# Review of minibinder edits against a Streptomyces CdiI immunity protein

The target was a CdiI immunity protein domain-containing protein from an unclassified Streptomyces.

Target sequence: MATELTGTTALDQCLNNLRDIYFKMMEPPGLRKYFYDEVPCPEAEIERDRVLLLAETLADVLETGLMTTRRIPDTESVGDWRDYCLFIRRHSPVVRDLLVEHPAWWPELRQLEEDECPALEPSSAPSPDDINA

Starting binder: SSKFFSMLRTFRRKLSGAKQSLSPSDRRAVFRARQLFVKFLSNLDEDDDEEDDIEAFDRFLDEAEDLFEEAGLGDEFEKYFKSDQ

Folding the sequences together gives this model.
Amino acid sequence: MATELTGTTALDQCLNNLRDIYFKMMEPPGLRKYFYDEVPCPEAEIERDRVLLLAETLADVLETGLMTTRRIPDTESVGDWRDYCLFIRRHSPVVRDLLVEHPAWWPELRQLEEDECPALEPSSAPSPDDINA
Amino acid sequence: SSKFFSMLRTFRRKLSGAKQSLSPSDRRAVFRARQLFVKFLSNLDEDDDEEDDIEAFDRFLDEAEDLFEEAGLGDEFEKYFKSDQ
Repeated sequence: MATELTGTTALDQCLNNLRDIYFKMMEPPGLRKYFYDEVPCPEAEIERDRVLLLAETLADVLETGLMTTRRIPDTESVGDWRDYCLFIRRHSPVVRDLLVEHPAWWPELRQLEEDECPALEPSSAPSPDDINA
Repeated sequence: SSKFFSMLRTFRRKLSGAKQSLSPSDRRAVFRARQLFVKFLSNLDEDDDEEDDIEAFDRFLDEAEDLFEEAGLGDEFEKYFKSDQ
């Protein structure tokens, strides 16, 4: 077997990246609201560029993880990754706007379909630790 | 500063462009460079002055270049990213 990256190892790397981004969101003055609480991207140039950088990078990580999940068995970790992506898409206007403005950059994240019969809304906001392998 | 974040967004955009242009087997270098970029972003201290941030970004670029060179993509790195060096 060649030394090609396995799907499980690649997803673990995506989870590490997501954790780093999540931690960055939580640092003062706090960017979490732009991804979790439906707050639109700020208009002030400095804050807007900072939020856009994080949103674009988050989208990159989420997309990479979705591409990775196509190559591995449908485990609980795969479902958790998908659920987190859907949460961000639902609760982040900046991410949604990026998906519309750049449809070729994140095709998996843009095309991700919700379950036909969603069982329950999360009782609390998810974190990267909820996507444990 | 706004200029520094704009530099980072430009790099991110260039990295995405490389992903679009490269074969699937070559995209591993892009994946690894993105991992480094995310780690770089996570380590940025909001209190650092712009000169320290730029110096750290230059070190990051050297590391990203090494990743592309390991994959045989040194010419591609120069094409997409080294216009600022």

Every structure and binding effect described here was computed rather than measured.

Trial 1. S6K+Q35T increased predicted affinity relative to the starting binder. In binder helix 1, Ser6 had only grazed target Asp49, whereas the longer, positive Lys6 formed salt bridges with both Glu45 and Asp49. In helix 2, Thr35 kept the packing of Gln35 against target Gln13 and added a hydrogen bond to Asn17. Either edit could have supplied the gain. This variant became the parent sequence, the base for further edits and the standard for comparing them.

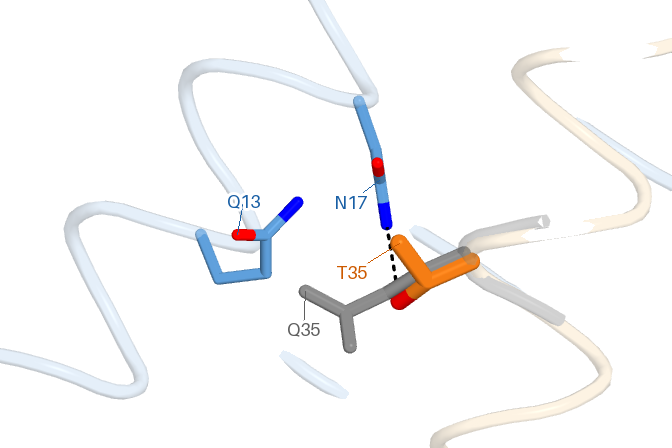
Q35T beside target Gln13 and Asn17, with the old side chain in gray, the new one in orange and target residues in blue. Only one of the repeated predictions is pictured each time, with dashes for its possible hydrogen bonds; the text follows the consensus of the predictions, so the two can differ.

Trial 2. F5M+L41S scored far below the parent sequence and was dropped. Binder Phe5 had rested against target Asp49 and Arg50. Leu41, in helix 2, had packed against target Leu53 and Thr57 while its backbone hydrogen-bonded to Lys24. The variant could not be placed reliably, so its contacts were unknown. Small, polar serine plausibly left that nonpolar patch uncovered, though the methionine may also have contributed.

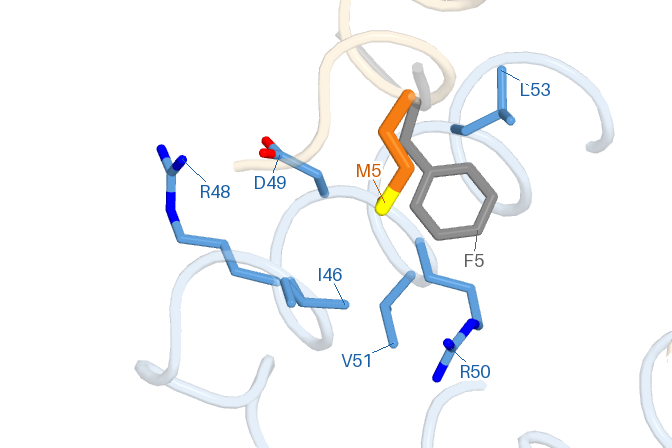
F5M laid onto the earlier design's pose, near target Asp49, Arg50 and Leu53.

Trial 3. F5L+R28E+S42A was predicted to stabilize the complex and became the parent sequence. Binder Leu5 lay against target Asp49 and Arg50 as phenylalanine had, so an aromatic ring appeared unnecessary. Ala42 likewise preserved packing on target Asp20, and neither residue at binder position 28 made a lasting contact. Binder Ser2 stopped packing on target Ile46. These contacts did not explain the gain, although alanine generally favors a helix more than serine does.

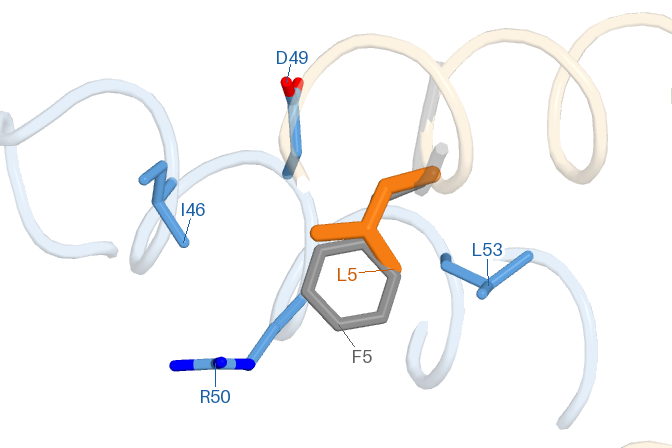
F5L with target Ile46, Asp49, Arg50 and Leu53.

Trial 4. For L8I+K19L, predicted affinity fell sharply, and neither edit was kept. In binder helix 1, Ile8 still packed on target Leu53. Lys19 had brushed target Glu63, Met67 and Trp105, and Leu19 only brushed Thr64 and Met67. Elsewhere, binder Phe37 lost its packing on target Leu53 and Thr35 its packing on Asn17. The branched isoleucine may have disturbed neighboring side chains, but the modest local changes left the size of the loss unexplained.

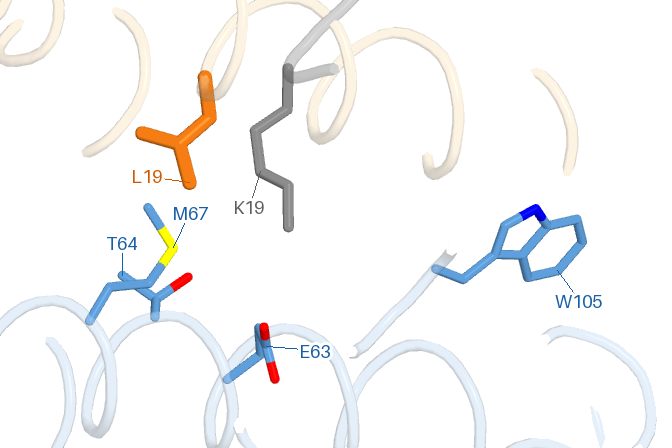
K19L with target Glu63, Thr64, Met67 and Trp105.

Trial 5. L5D+F31L+E46R had a strongly negative predicted effect and was discarded. No dependable binding arrangement emerged. In the parent sequence, binder Leu5 packed on target Asp49 and Arg50, Phe31 on Thr64, and the loop residue Glu46 formed a salt bridge with Arg50. The edits would have put an acid beside Asp49, a smaller side chain at Thr64 and a positive charge beside Arg50. Charge repulsion was a reasonable but untested explanation.

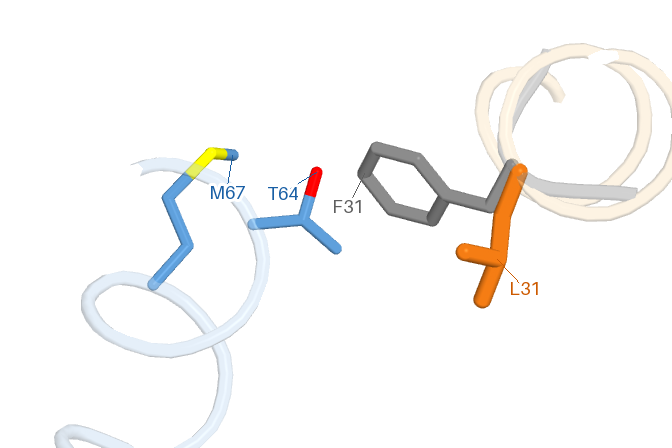
F31L laid onto the earlier design's pose, beside target Thr64 and Met67.

Trial 6. S2Y+R34Y+V38N was predicted to destabilize the complex greatly and was set aside. Binder Tyr2 added packing on target Glu45, Ile46 and Asp49 but lacked the hydrogen bond of Ser2 to Asp49. Tyr34 still lay against target Asp60, without the arginine's salt bridge or its hydrogen bond to Thr64. Asn38 packed on target Asn17 as valine had, and binder Leu44 lost its backbone hydrogen bond to Lys24. The lost polar contacts may together have outweighed the extra packing.

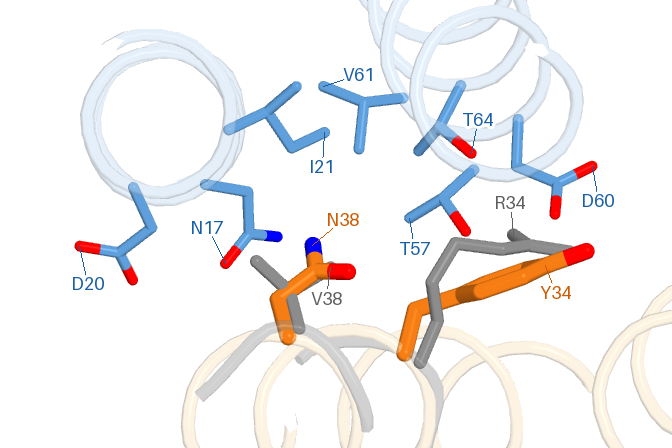
V38N and R34Y with target Asn17, Asp20, Asp60 and Thr64.

Trial 7. Q20S+V38I left predicted affinity essentially unchanged, so the parent sequence stayed. Binder Ser20 gave up the glutamine's hydrogen bond to the backbone of target Ala104. The larger Ile38 extended its packing from target Asn17 to Asp20, Ile21 and Thr57. However, binder Phe37 no longer packed on target Leu53, nor Leu41 on Thr57. Gains and losses may have cancelled.

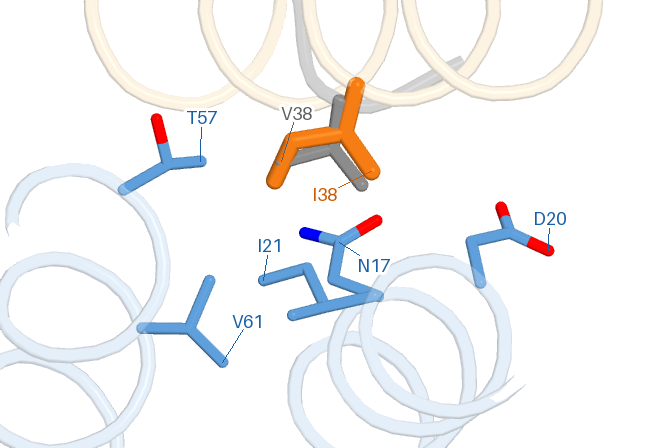
V38I with target Asn17, Asp20, Ile21 and Thr57.

Trial 8. F4I+S16T scored above the parent sequence and replaced it. Binder position 4 had no persistent target contact before or after. Further along helix 1, Ser16 had only skimmed target Trp105, while Thr16 packed against it, as might be expected from an extra methyl group beside an indole ring. Binder Phe37 gained packing on target Thr57 and Glu46 on Arg50, although Ser2 lost a hydrogen bond to Glu45. Thr16 offered the more visible explanation, but it was never tested alone.

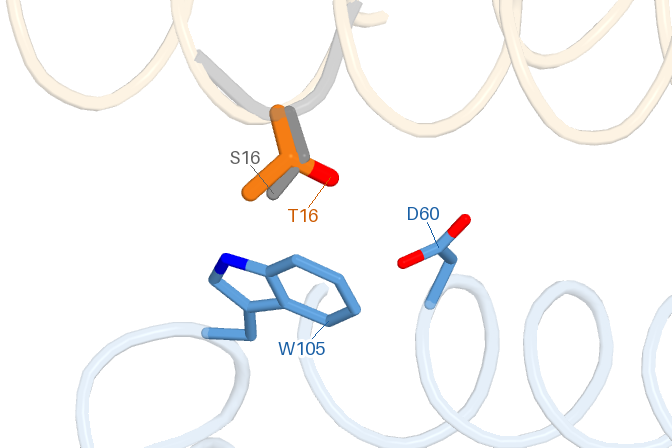
S16T with target Asp60 and Trp105.

Trial 9. The predicted effect of T10K+R34Q was neutral, and the edits were not adopted. Binder position 10 stayed clear of the target. Gln34 gave up the salt bridge to target Asp60 but kept packing there, reached Val61 and hydrogen-bonded to Thr64. Binder Lys19 also gained a hydrogen bond to the backbone of target Trp105. The salt bridge from position 34 thus seemed dispensable when other contacts took its place.

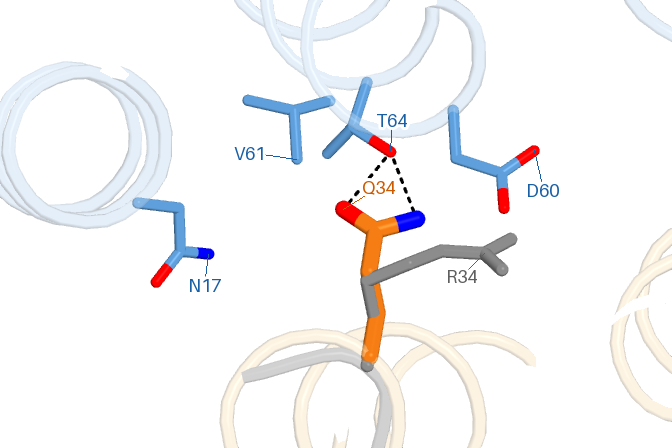
R34Q with target Asp60, Val61 and Thr64.

Trial 10. E69K+S83T scored level with the parent sequence, which was retained. Binder position 69 lay in helix 3 and position 83 in a loop near the C-terminus. Neither engaged the target before or after, which probably explained why even a charge reversal made little difference.

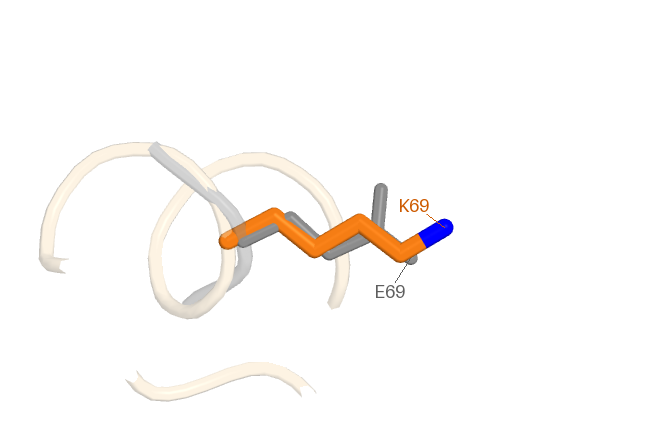
E69K, with no target residue close enough to be drawn.

Trial 11. With R9K+R13M, predicted affinity decreased steeply, and the pair was rejected. Binder Arg9 had bridged target Asp49 and Glu56 while packing on Leu52 and Leu53. Lys9 kept only the Glu56 bridge and leaned on Trp105, which Met13 contacted far less than Arg13 had. The binder shifted, and its Lys6 lost the salt bridges to target Glu45 and Asp49, although Glu28 gained one to Arg71. Arginine's broad guanidinium group may have spanned the acids in a way lysine could not.

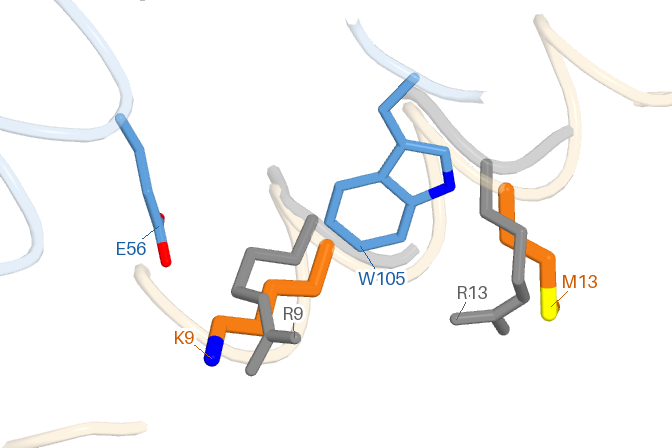
R9K and R13M near target Glu56 and Trp105, with the old binder laid onto the new pose.

Trial 12. R34K+L41A had a large negative predicted effect and went no further. Binder Lys34 kept the salt bridge to target Asp60 but not the packing. Ala41 no longer reached target Leu53 or Thr57 and only grazed Lys24, without the backbone hydrogen bond. Binder Thr35 also lost its hydrogen bond to target Asn17. Since position 34 had tolerated glutamine, removing the leucine's nonpolar bulk was the likelier cause.

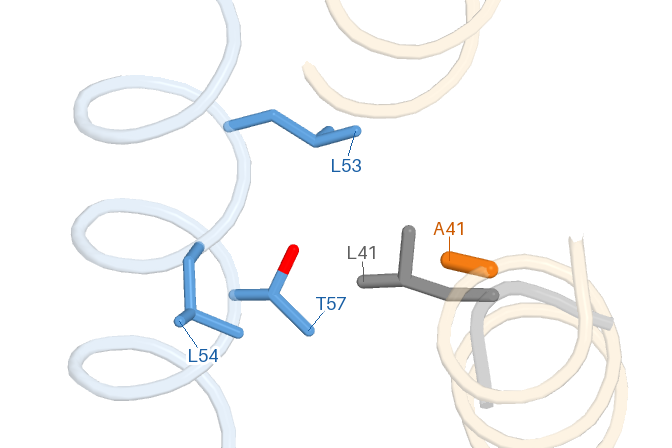
L41A with target Leu53, Leu54 and Thr57.

Trial 13. K19V+L41Q lowered predicted affinity and was not carried forward. Binder Val19 lost the lysine's faint contacts. Gln41 packed on target Thr57 and hydrogen-bonded to Thr57 and Asp60, but abandoned Leu53 and Lys24. The binder moved, breaking the salt bridges from its Lys6 to target Glu45 and Asp49. Glutamine's length may have made this loss milder than those involving serine or alanine, yet polar contacts apparently did not replace the leucine's fit.

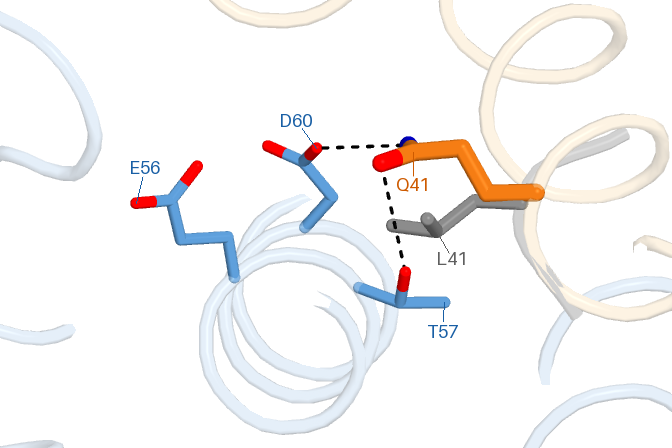
L41Q near target Glu56, Thr57 and Asp60, with the old binder laid onto the new pose.

Trial 14. S2D+L41A+A42G fell far below the parent sequence in the predictions and was discarded. The variant had no credible docked position. Binder Ser2 had only brushed target Ile46, but Leu41 had covered Leu53 and Thr57, and Ala42 had packed on Asp20. Trimming these neighbors probably removed packing, and glycine may have loosened helix 2. Asp2 also added negative charge near an acidic part of the target.

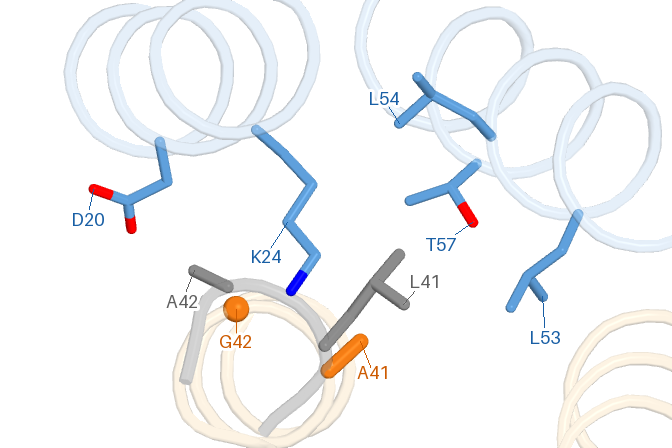
L41A and A42G with target Asp20, Lys24, Leu53 and Thr57.

Trial 15. K19P+F37L was predicted to destabilize the complex severely and was dropped. Its placement was too uncertain to read contacts from. Binder Lys19 had made only glancing contacts, but proline lacks a backbone amide hydrogen and could have distorted helix 1. Binder Phe37 had packed on target Leu53 and Thr57, which a smaller leucine might have covered less well. The two effects could not be separated.

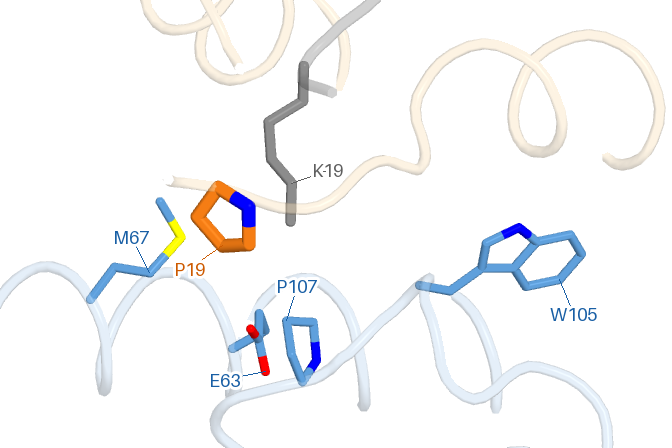
K19P laid onto the earlier design's pose, near target Glu63, Met67 and Trp105.

Trial 16. S2T+R12K caused a large decrease in predicted affinity, leaving the parent sequence in place. Binder Thr2 lost only a marginal contact with target Ile46. Arg12, in helix 1, had formed salt bridges with target Glu56 and Asp60 and packed on Trp105. Lys12 packed on Glu56, Thr57 and Asp60, but bridged only Asp60 and left the tryptophan. As at position 9, positive charge alone seemed insufficient without arginine's reach and flat shape.

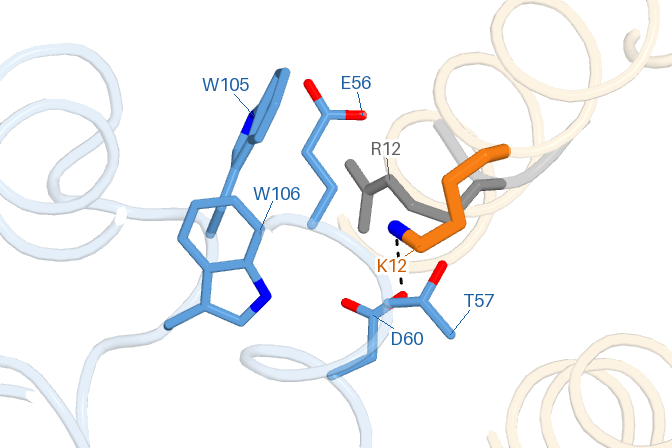
R12K with target Glu56, Thr57, Asp60 and Trp105.

Trial 17. For K6Q+A42Q+E46D, the predicted effect was strongly negative, and none of the edits was kept. Neutral binder Gln6 lost the salt bridges to target Glu45 and Asp49. Gln42 left target Asp20 to pack on Asn17 and Ile21, hydrogen-bonding to the Asn17 backbone. The shorter Asp46 lost target Arg50 and sat near the like-charged Glu27. The binder shifted, separating its Leu8 from target Leu53 and breaking the Arg9 bridge to Asp49. Poorer charge pairing probably contributed.

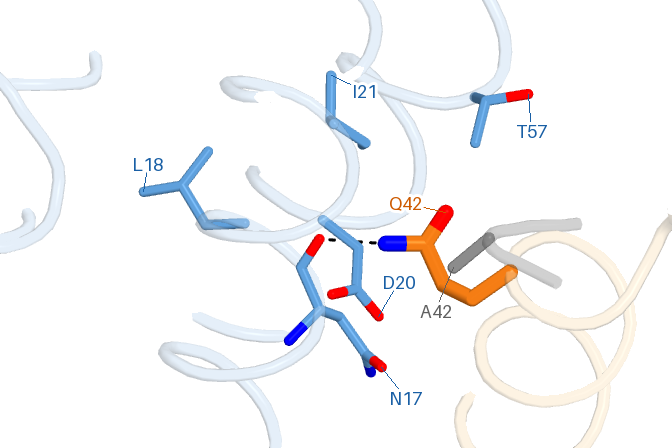
A42Q near target Asn17, Asp20 and Ile21, with the old binder laid onto the new pose.

Trial 18. T35Y+V38L+A42R scored far below the parent sequence and was not adopted. Binder Tyr35 packed on target Gln13 but lost the hydrogen bond to Asn17. Leu38 reached target Ile21 and Thr57, while Arg42 packed on Asp20 and Phe23 and formed a salt bridge with Asp20. Despite these additions, binder Leu41 came away from target Leu53 and Thr57. The combined bulk may have kept helix 2 from seating closely.

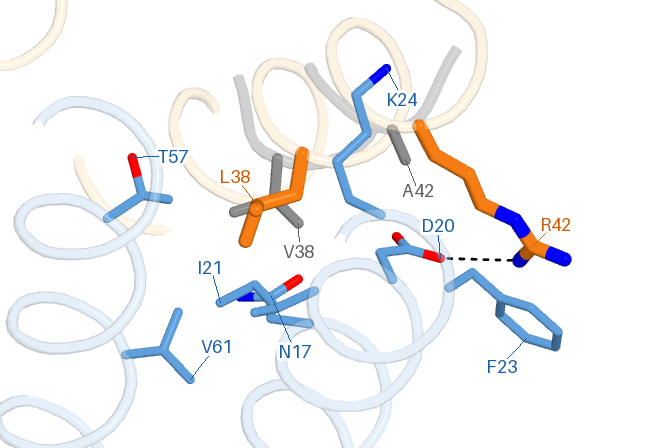
V38L and A42R with target Asn17, Asp20, Ile21, Phe23 and Thr57.

The best design overall came from trial 8 and carried F4I+F5L+S6K+S16T+R28E+Q35T+S42A. It scored far above the starting binder, with a confidently predicted interface.

Final binder: SSKILKMLRTFRRKLTGAKQSLSPSDREAVFRARTLFVKFLANLDEDDDEEDDIEAFDRFLDEAEDLFEEAGLGDEFEKYFKSDQ

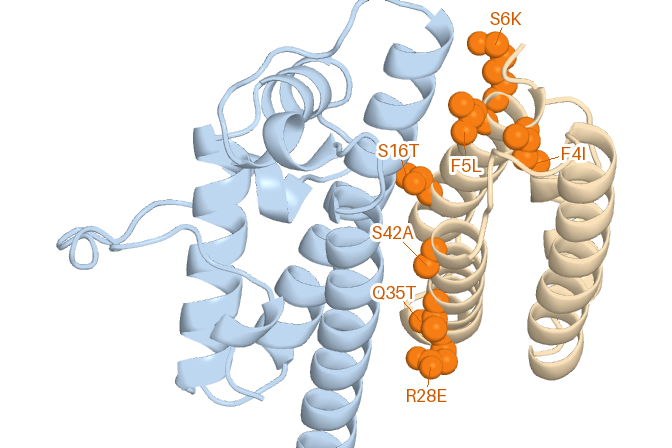
The final complex, with the target in pale blue, the binder in pale orange and side chains that differ from the start as orange spheres.

The predictions favored a binder that covered a nonpolar patch and paired with the charges around it, although the grouped edits made every single-position preference an inference. Binder Leu8, Phe37 and Leu41 supplied hydrophobic packing on target Leu53, with the last two also covering Thr57. Leu41 had the most consistent support, since every variant that made it smaller or polar lost predicted affinity. Binder Leu5 packed on target Asp49 and Arg50, and Phe31 on Thr64 and Met67.

On helix 1, the predictions favored long, basic side chains facing the target's acids: Lys6 for Glu45 and Asp49, Arg9 for Asp49 and Glu56, and Arg12 for Glu56 and Asp60. Binder Arg12, Arg13 and Thr16 also packed against target Trp105. Target Arg50 suited an acid with the reach of binder Glu46. On helix 2, compact Thr35, Val38 and Ala42 fitted beside target Asn17 and Asp20, and binder Lys39 paired with Asp20. There was some latitude for glutamine at position 34 and isoleucine at 38.

The predictions argued against lysine in place of binder Arg9 or Arg12, like charges beside target Asp49 or Arg50, proline or glycine in the binding helices, and enlarging positions 35, 38 and 42 together. Every variant that replaced binder Lys19 also scored lower, though its light contacts did not show why.